The target is a DUF6572 domain-containing protein from Paenibacillus, and the sequence used may be just one domain of it. Its site combines an exposed strand, the neighbouring face of the sheet, the N-terminal loop and parts of nearby helices.

Target sequence: MENFLAITNLDLIDFISIHMPSNTTRLSIVDDLDWSDVESHLGLMQTKVYRYLDFVESGNMDEQYPKYSNRPIEITIYAEYPIPEIGMKLIKNLKDYALRENDISLVWLRHNDVEADT

Starting 63-residue minibinder: MKKAKEVKLKAKPKKGNLSKLAKLIAKTFGLDNTKRTERQLEIFMRFNAKDGGDEEVNVLKLD

Folding the sequences together gives this model.
């Protein structure tokens, strides 16, 4: 039996941190999958984001990990592979939902954008 | 209320420590692919090397 990791592990917050320069609580998703199975990948991305949103909206983060409380919240997707148009459309919908319903910022970063600045 | 399992990361782990940290994460959460866990750490650290300033970094298991 294979244990899931990163975006395929729907039971982990891959990384949670305080981003000191902006004084934000950052919840990170590592998306290390290529897009060879687009439908499955979209489902994972949506469900992983919803698990993160529920962690915040349920009050569990504030109750169990108070050091991350009282800050703006950002969910950041670190994508290793280029995101196809349909994936970008899903991200835009999730971004609108997170902001409208929960006042949570959702952003994504691509591998090439970061490596180009090395 | 009891916390779920967590693994705290140092703000700036050395490259040699990524393999050790990946093994700890994999053991803590019952994962069997430490190479992928190390890649996950490498991806996160690379983005953080440019932007900087993340503190109190943890991996958390949700209930």
């Amino acid at each position: 039996m294979e244990n899931f990791l990163a975006i395929t592990n729907l039971d982990l917050i891959d990384f949670i941190s305080i981003h000191m320069p902006s004084n934000t609580t950052r919840l990170s998703i590592v998306d290390d999958l290529d897009w060879s199975d687009v439908e499955s990948h979209l489902g994972l991305m949506q469900t992983k984001v919803y698990r993160y949103l529920d962690f915040v909206e349920s009050g569990n983060m504030d109750e169990q990990y108070p050091k991350y409380s009282n800050r703006p919240i950002e969910i950041t997707i670190y994508a290793e592979y280029p995101i196809p148009e349909i994936g970008m459309k899903l991200i835009k919908n999730l971004k609108d939902y997170a902001l409208r319903e929960n006042d949570i910022s959702l952003v994504w970063l691509r591998h090439n954008d970061v490596e180009a600045d090395t | 209320m009891k916390k779920a399992k967590e693994v705290k990361l140092k703000a700036k782990p050395k490259k040699g420590n990524l393999s050790k940290l990946a093994k700890l994460i994999a053991k803590t959460f019952g994962l069997d692919n430490t190479k992928r866990t190390e890649r996950q750490l490498e991806i996160f650290m690379r983005f953080n090397a440019k932007d900087g300033g993340d503190e109190e970094v943890n991996v958390l298991k949700l209930d």

At the start, the binder's second strand ran alongside target Ile13 to Ile18, and its second helix lay across target Phe15, Val30 and Tyr78. All structures and binding outcomes here were computed with a model, and none was measured. Each trial changed the best design so far, the current lead, and every edit is to the binder.

## Trial 1: position 61

Lys61Val changed a loop residue just past the second strand, where the lysine rested against target Leu12. The variant came out behind in the prediction and was dropped. Valine still reached Leu12, but binder Val59 lost contact with target Asp14. A short, branched side chain may suit this loop less well, and lysine's charge may have helped on an acidic stretch of the target.

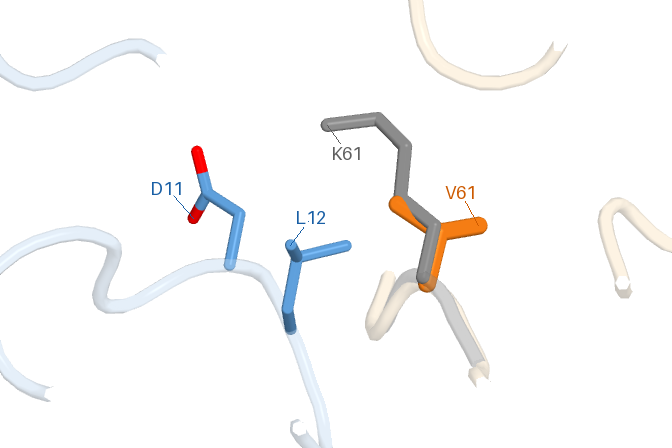
Lys61Val beside target Asp11 and Leu12, with the old side chain gray, the new one orange and target residues blue. Dashes in these pictures mark polar contacts in a single prediction; the description keeps to bonds found in a majority of the models.

## Trial 2: positions 30, 36 and 56

Next came Gly30Ser + Arg36Ser + Glu56Trp. In a loop, Gly30 hydrogen-bonded through its backbone to target Asn3, while Arg36, on the second helix, formed a salt bridge with target Asp32. Glu56, on the second strand, lay against target Ile18, Lys67 and Tyr68 and paired with the lysine's charge.

The prediction put this combination far behind. The model could not place the binder reliably, so there were no new contacts to read. Removing both charged side chains may have contributed, but no single edit can be blamed.

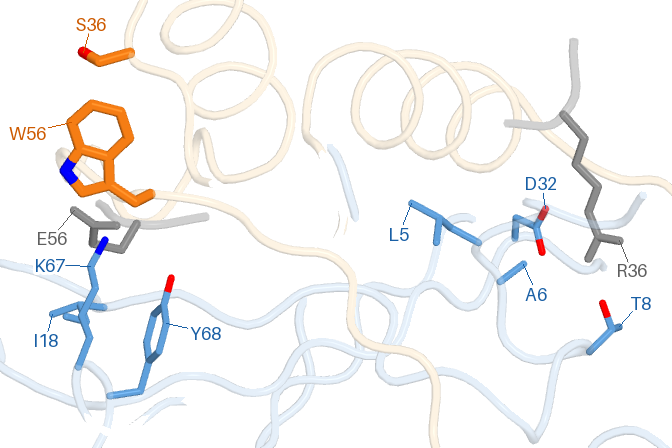
Glu56Trp and Arg36Ser, with target residues including Ile18, Asp32, Lys67 and Tyr68.

## Trial 3: position 56

Glu56Lys reversed the charge of the residue paired with target Lys67. It came out level with the current lead in the prediction and was not kept. The lysine only grazed target Ile16 and Ser17, while binder Glu6 took over the salt bridge to Lys67 and hydrogen-bonded to target Tyr68. That substitute partner probably cushioned the loss.

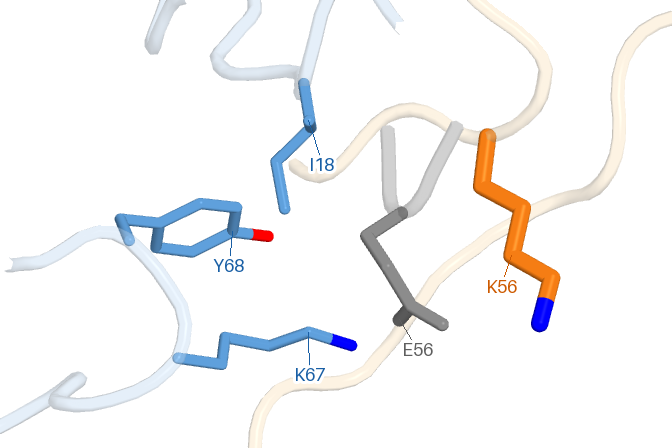
Glu56Lys with target Ile18, Lys67 and Tyr68.

## Trial 4: position 57

Val57Gln replaced a second-strand valine that sat against target Ser17. In the prediction it fell behind. Glutamine kept that contact, so the contacts explain little. Valine's branched side chain favors strand geometry, and it may have held this segment in shape better.

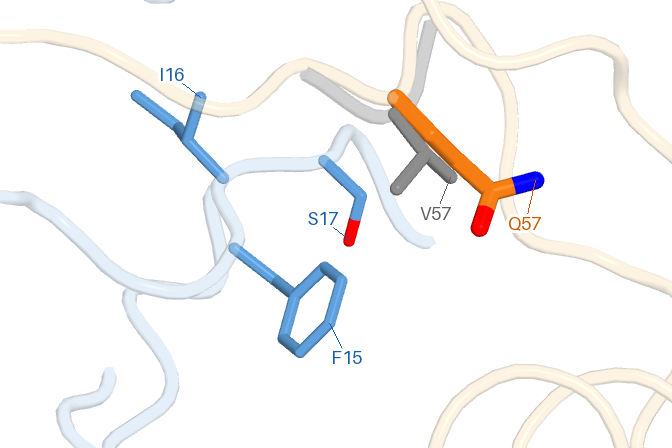
Val57Gln with target Phe15, Ile16 and Ser17.

## Trial 5: position 3

Lys3Asn altered the binder's N-terminal loop, where the lysine just brushed target Gln64. Predicted binding was essentially unchanged, and the current lead stayed. The asparagine found no lasting partner, as might be expected at the fringe of the interface.

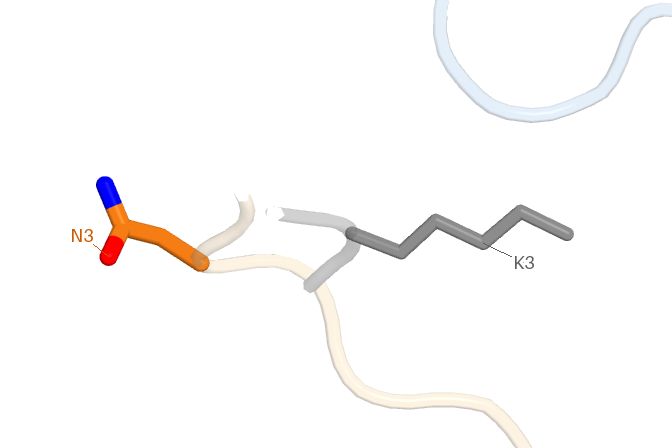
Lys3Asn, with the old binder overlaid on the new pose and no target residue near enough to draw.

## Trial 6: position 40

Gln40Ala shortened a second-helix residue that contacted target Leu5, Ala6 and Val30 and hydrogen-bonded to the backbone of Ala6. This design came out ahead in the prediction and became the current lead.

Alanine still touched Leu5 and Val30, and binder Thr37, a turn away, gained a hydrogen bond to the Leu5 backbone, although binder Arg46 lost its bond to target His111. A small nonpolar side chain, which also favors helix formation, probably let the helix settle against this hydrophobic patch.

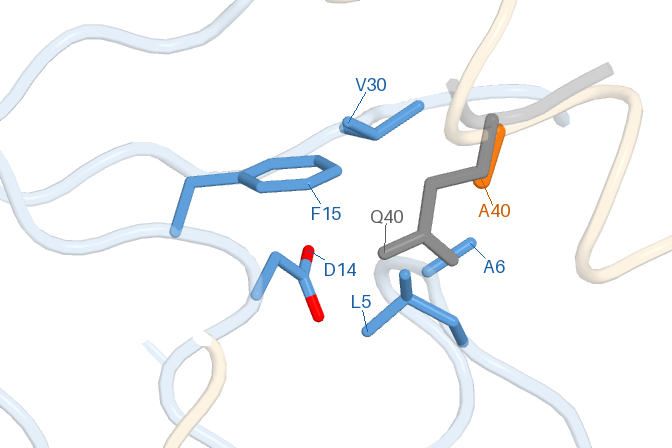
Gln40Ala with target Leu5, Ala6, Asp14, Phe15 and Val30.

## Trial 7: position 53

Gly53Met added a side chain to the loop between the second helix and second strand, where glycine made a backbone hydrogen bond with target Met20. The two designs finished level in the prediction, so glycine stayed. Methionine preserved the bond and reached target Pro21, but binder Val57 lost contact with target Phe15. The gains and losses may have cancelled.

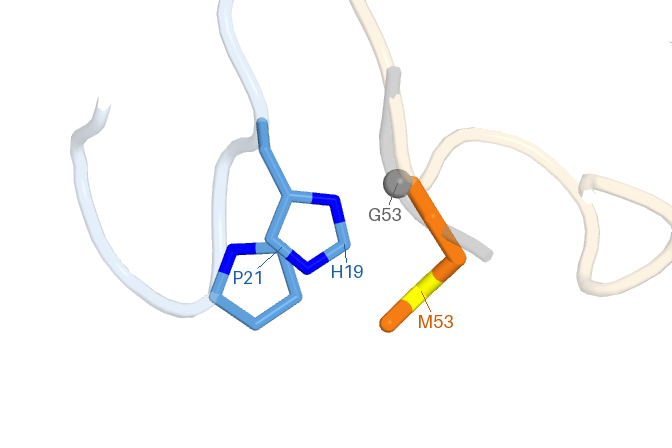
Gly53Met with target His19 and Pro21.

## Trial 8: positions 4, 41 and 63

This trial combined Ala4Val + Leu41Phe + Asp63Asn. Near the binder's two ends, Ala4 and Asp63 made backbone hydrogen bonds to target Tyr65 and Arg51 respectively, and Leu41, on the second helix, leaned on target Phe15. The set came out behind the current lead in the prediction.

Val4 gained contact with target Gln64 and Tyr65, Phe41 still met Phe15, and Asn63 scarcely reached Arg51. Losing an acid near that arginine, or crowding Phe15, could have outweighed the added packing, but the edits were not separated.

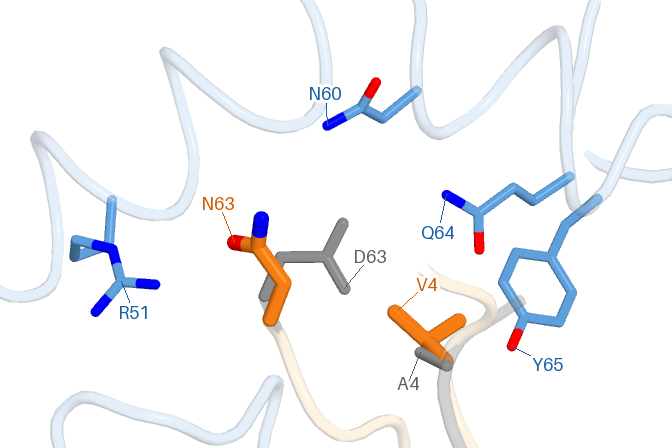
Ala4Val and Asp63Asn with target Arg51, Asn60, Gln64 and Tyr65.

## Trial 9: position 3

Lys3Pro returned to the lysine that skimmed target Gln64. The prediction placed it neither ahead nor behind, and it was not adopted. Like asparagine, proline made no persistent contact, suggesting that the target asks little of this position.

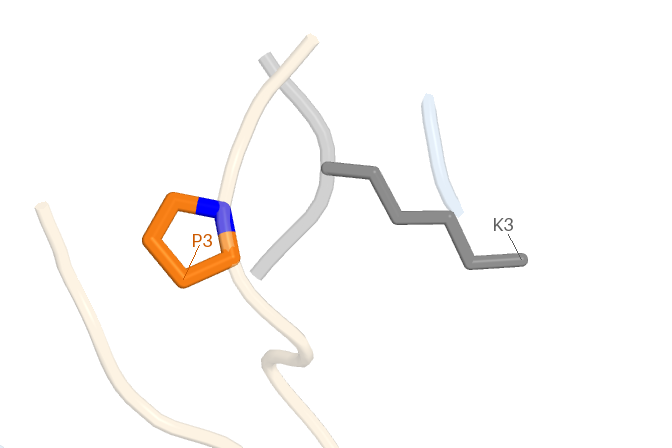
Lys3Pro, with the old binder overlaid on the new pose and no target residue within drawing range.

## Trial 10: positions 36, 52 and 63

The edits were Arg36Ile + Gly52His + Asp63Asn. Arg36 lay on target Phe4 and paired with target Asp32, the loop residue Gly52 grazed target His19 and Pro21, and Asp63 bonded to target Arg51. Together they came out far behind in the prediction.

Ile36 kept the Phe4 contact without the salt bridge, neither His52 nor Asn63 held on to the target, and binder Thr37 lost its bond to target Leu5. Both combinations that removed Arg36 fared very poorly, which hints that its charge matters, though it was never changed alone.

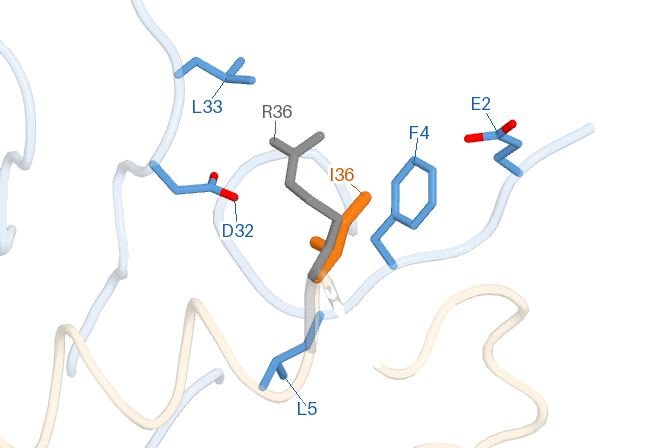
Arg36Ile with target Glu2, Phe4, Leu5, Asp32 and Leu33.

## Trial 11: positions 37, 40 and 51

Thr37Pro + Ala40Met + Asp51Ser changed the second helix and the loop after it. Thr37 bonded to the backbone of target Leu5, Ala40 touched target Leu5 and Val30, and Asp51 lightly contacted target His19 and Arg26. The prediction left this variant behind the current lead.

Met40 reached further, to target Asp14 and Phe15, while Ser51 remained marginal. Pro37 lacked threonine's hydrogen bond, and binder Asp32 lost its backbone bond to target Asn3. Proline or the bulkier methionine may have disturbed the fit against the target's N-terminal loop.

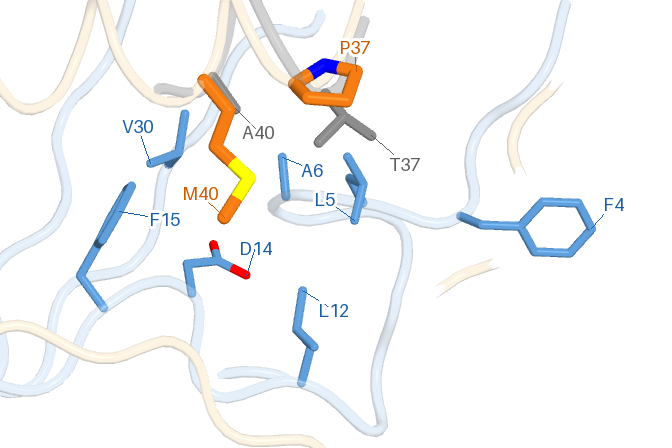
Ala40Met and Thr37Pro, with target residues including Leu5, Asp14, Phe15 and Val30.

## Trial 12: positions 51, 53 and 58

Next was Asp51Glu + Gly53Leu + Asn58Lys. Asp51 only skirted target His19 and Arg26, and Gly53 bonded to the backbone of target Met20. On the second strand, Asn58 paired with the backbone of target Ile16 and hydrogen-bonded to target Tyr68. The combination came out far ahead in the prediction, and all three edits passed into the current lead.

Glu51 formed a salt bridge with Arg26, a partner that binder Asp54 gave up, and a backbone hydrogen bond to His19. Leu53 settled onto target Ser17 and His19, and Lys58 kept the strand pairing without the Tyr68 bond. Binder Asn48 gained hydrogen bonds to target Arg26 and Tyr78. Glutamate's longer reach and leucine's packing plausibly reseated the loop, but the credit belongs to the set.

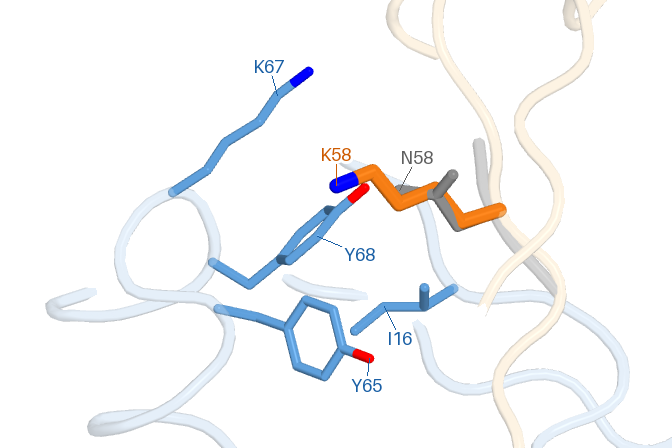
Asn58Lys with target Ile16, Tyr65, Lys67 and Tyr68.

## Trial 13: position 2

Lys2Asn changed an N-terminal residue with no regular partner on the target. It drew level in the prediction and was set aside. Asparagine was equally detached, so this position probably contributes little.

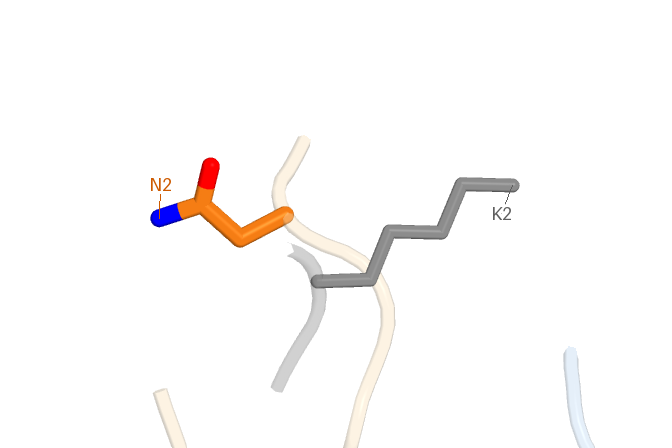
Lys2Asn, with the old binder overlaid on the new pose and no target residue close enough to show.

## Trial 14: position 57

Val57Pro replaced the strand valine, which now rested on target Phe15 and Ser17. In the prediction, the variant landed far behind. Proline made only glancing contact with target Ile16 and Ser17, and binder Asn48 and Glu51 both let go of target Arg26. Proline fits poorly within strands and probably disturbed the preceding loop too. As with glutamine, the result suggests a need for a good strand former.

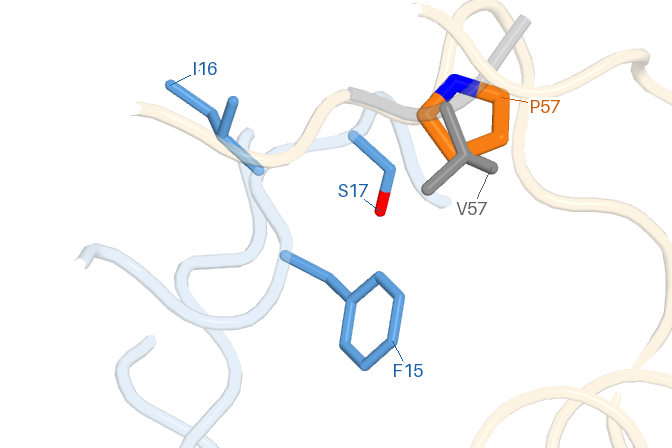
Val57Pro with target Phe15, Ile16 and Ser17.

## Trial 15: position 6

Glu6Ile altered a first-strand residue that hardly touched target Tyr65. It came out far behind in the prediction. Isoleucine packed against Tyr65, but binder Asn48, Glu51 and Gly52 lost hydrogen bonds to target Arg26, His19 and Met20 respectively. The loop's rearrangement may account for the drop, though the contacts do not show why this edit would cause it.

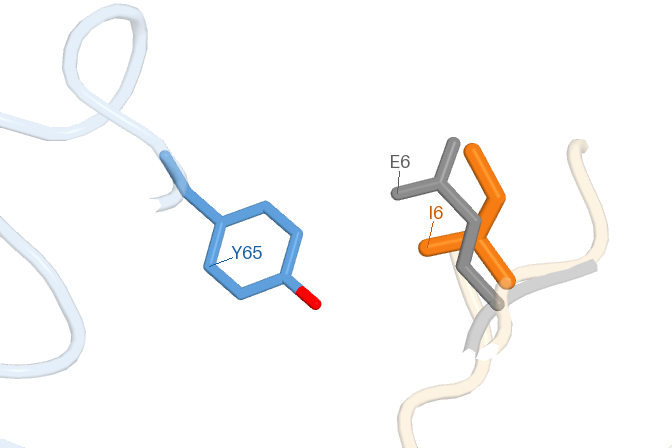
Glu6Ile beside target Tyr65.

## Trial 16: position 43

Ile43Trp enlarged a second-helix residue nestled against target Val30, Asp32 and Glu80. The prediction had it behind, and isoleucine stayed. Tryptophan kept Glu80 and reached target His111, but left Val30 and Asp32. Its ring was probably too large for the space isoleucine filled.

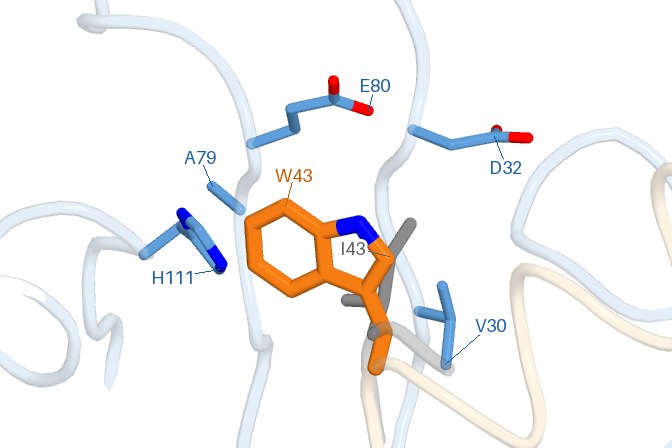
Ile43Trp with target Val30, Asp32, Ala79, Glu80 and His111.

## What the predictions favor

The best design came from trial 12 and carried Gln40Ala + Asp51Glu + Gly53Leu + Asn58Lys. It came out far ahead of the start in the prediction, with a confidently modelled interface.

Final sequence: MKKAKEVKLKAKPKKGNLSKLAKLIAKTFGLDNTKRTERALEIFMRFNAKEGLDEEVKVLKLD

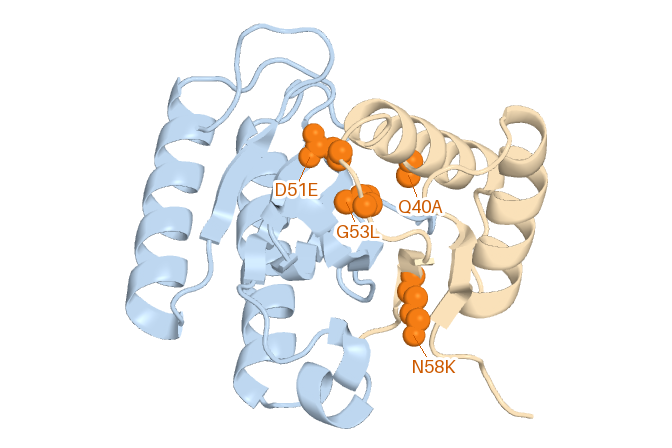
The final complex, with the target pale blue, the binder pale orange and side chains that differ from the start as orange spheres.

The predictions favor a binder that pairs its backbone with the target's exposed strand, through positions 58, 60 and 62, with a strand-friendly valine at 57. Binder Leu60 and Leu62 covered target Ile13 and Phe55, while Leu41, Phe44 and Phe47 covered the surface from target Phe15 to Tyr78 and Leu109. Those hydrophobic contacts persisted, though none was tested alone. Where the helix meets target Leu5 and Val30, the model preferred a small alanine at 40, with a compact isoleucine at 43.

Around that core, the favored design matched charges, setting binder Arg36 against target Asp32, Arg39 and Arg46 against target Glu80, Glu51 against target Arg26, and Asp54 and Glu56 against target Lys67. Binder Thr37 and Asn48 supplied hydrogen bonds, and Leu53 covered target Ser17 and His19. Positions 2 and 3 tolerated the changes tried. The predictions argue against proline or glutamine at 57, tryptophan at 43, valine at 61 and isoleucine at 6, and more tentatively against removing Arg36 or Asp63.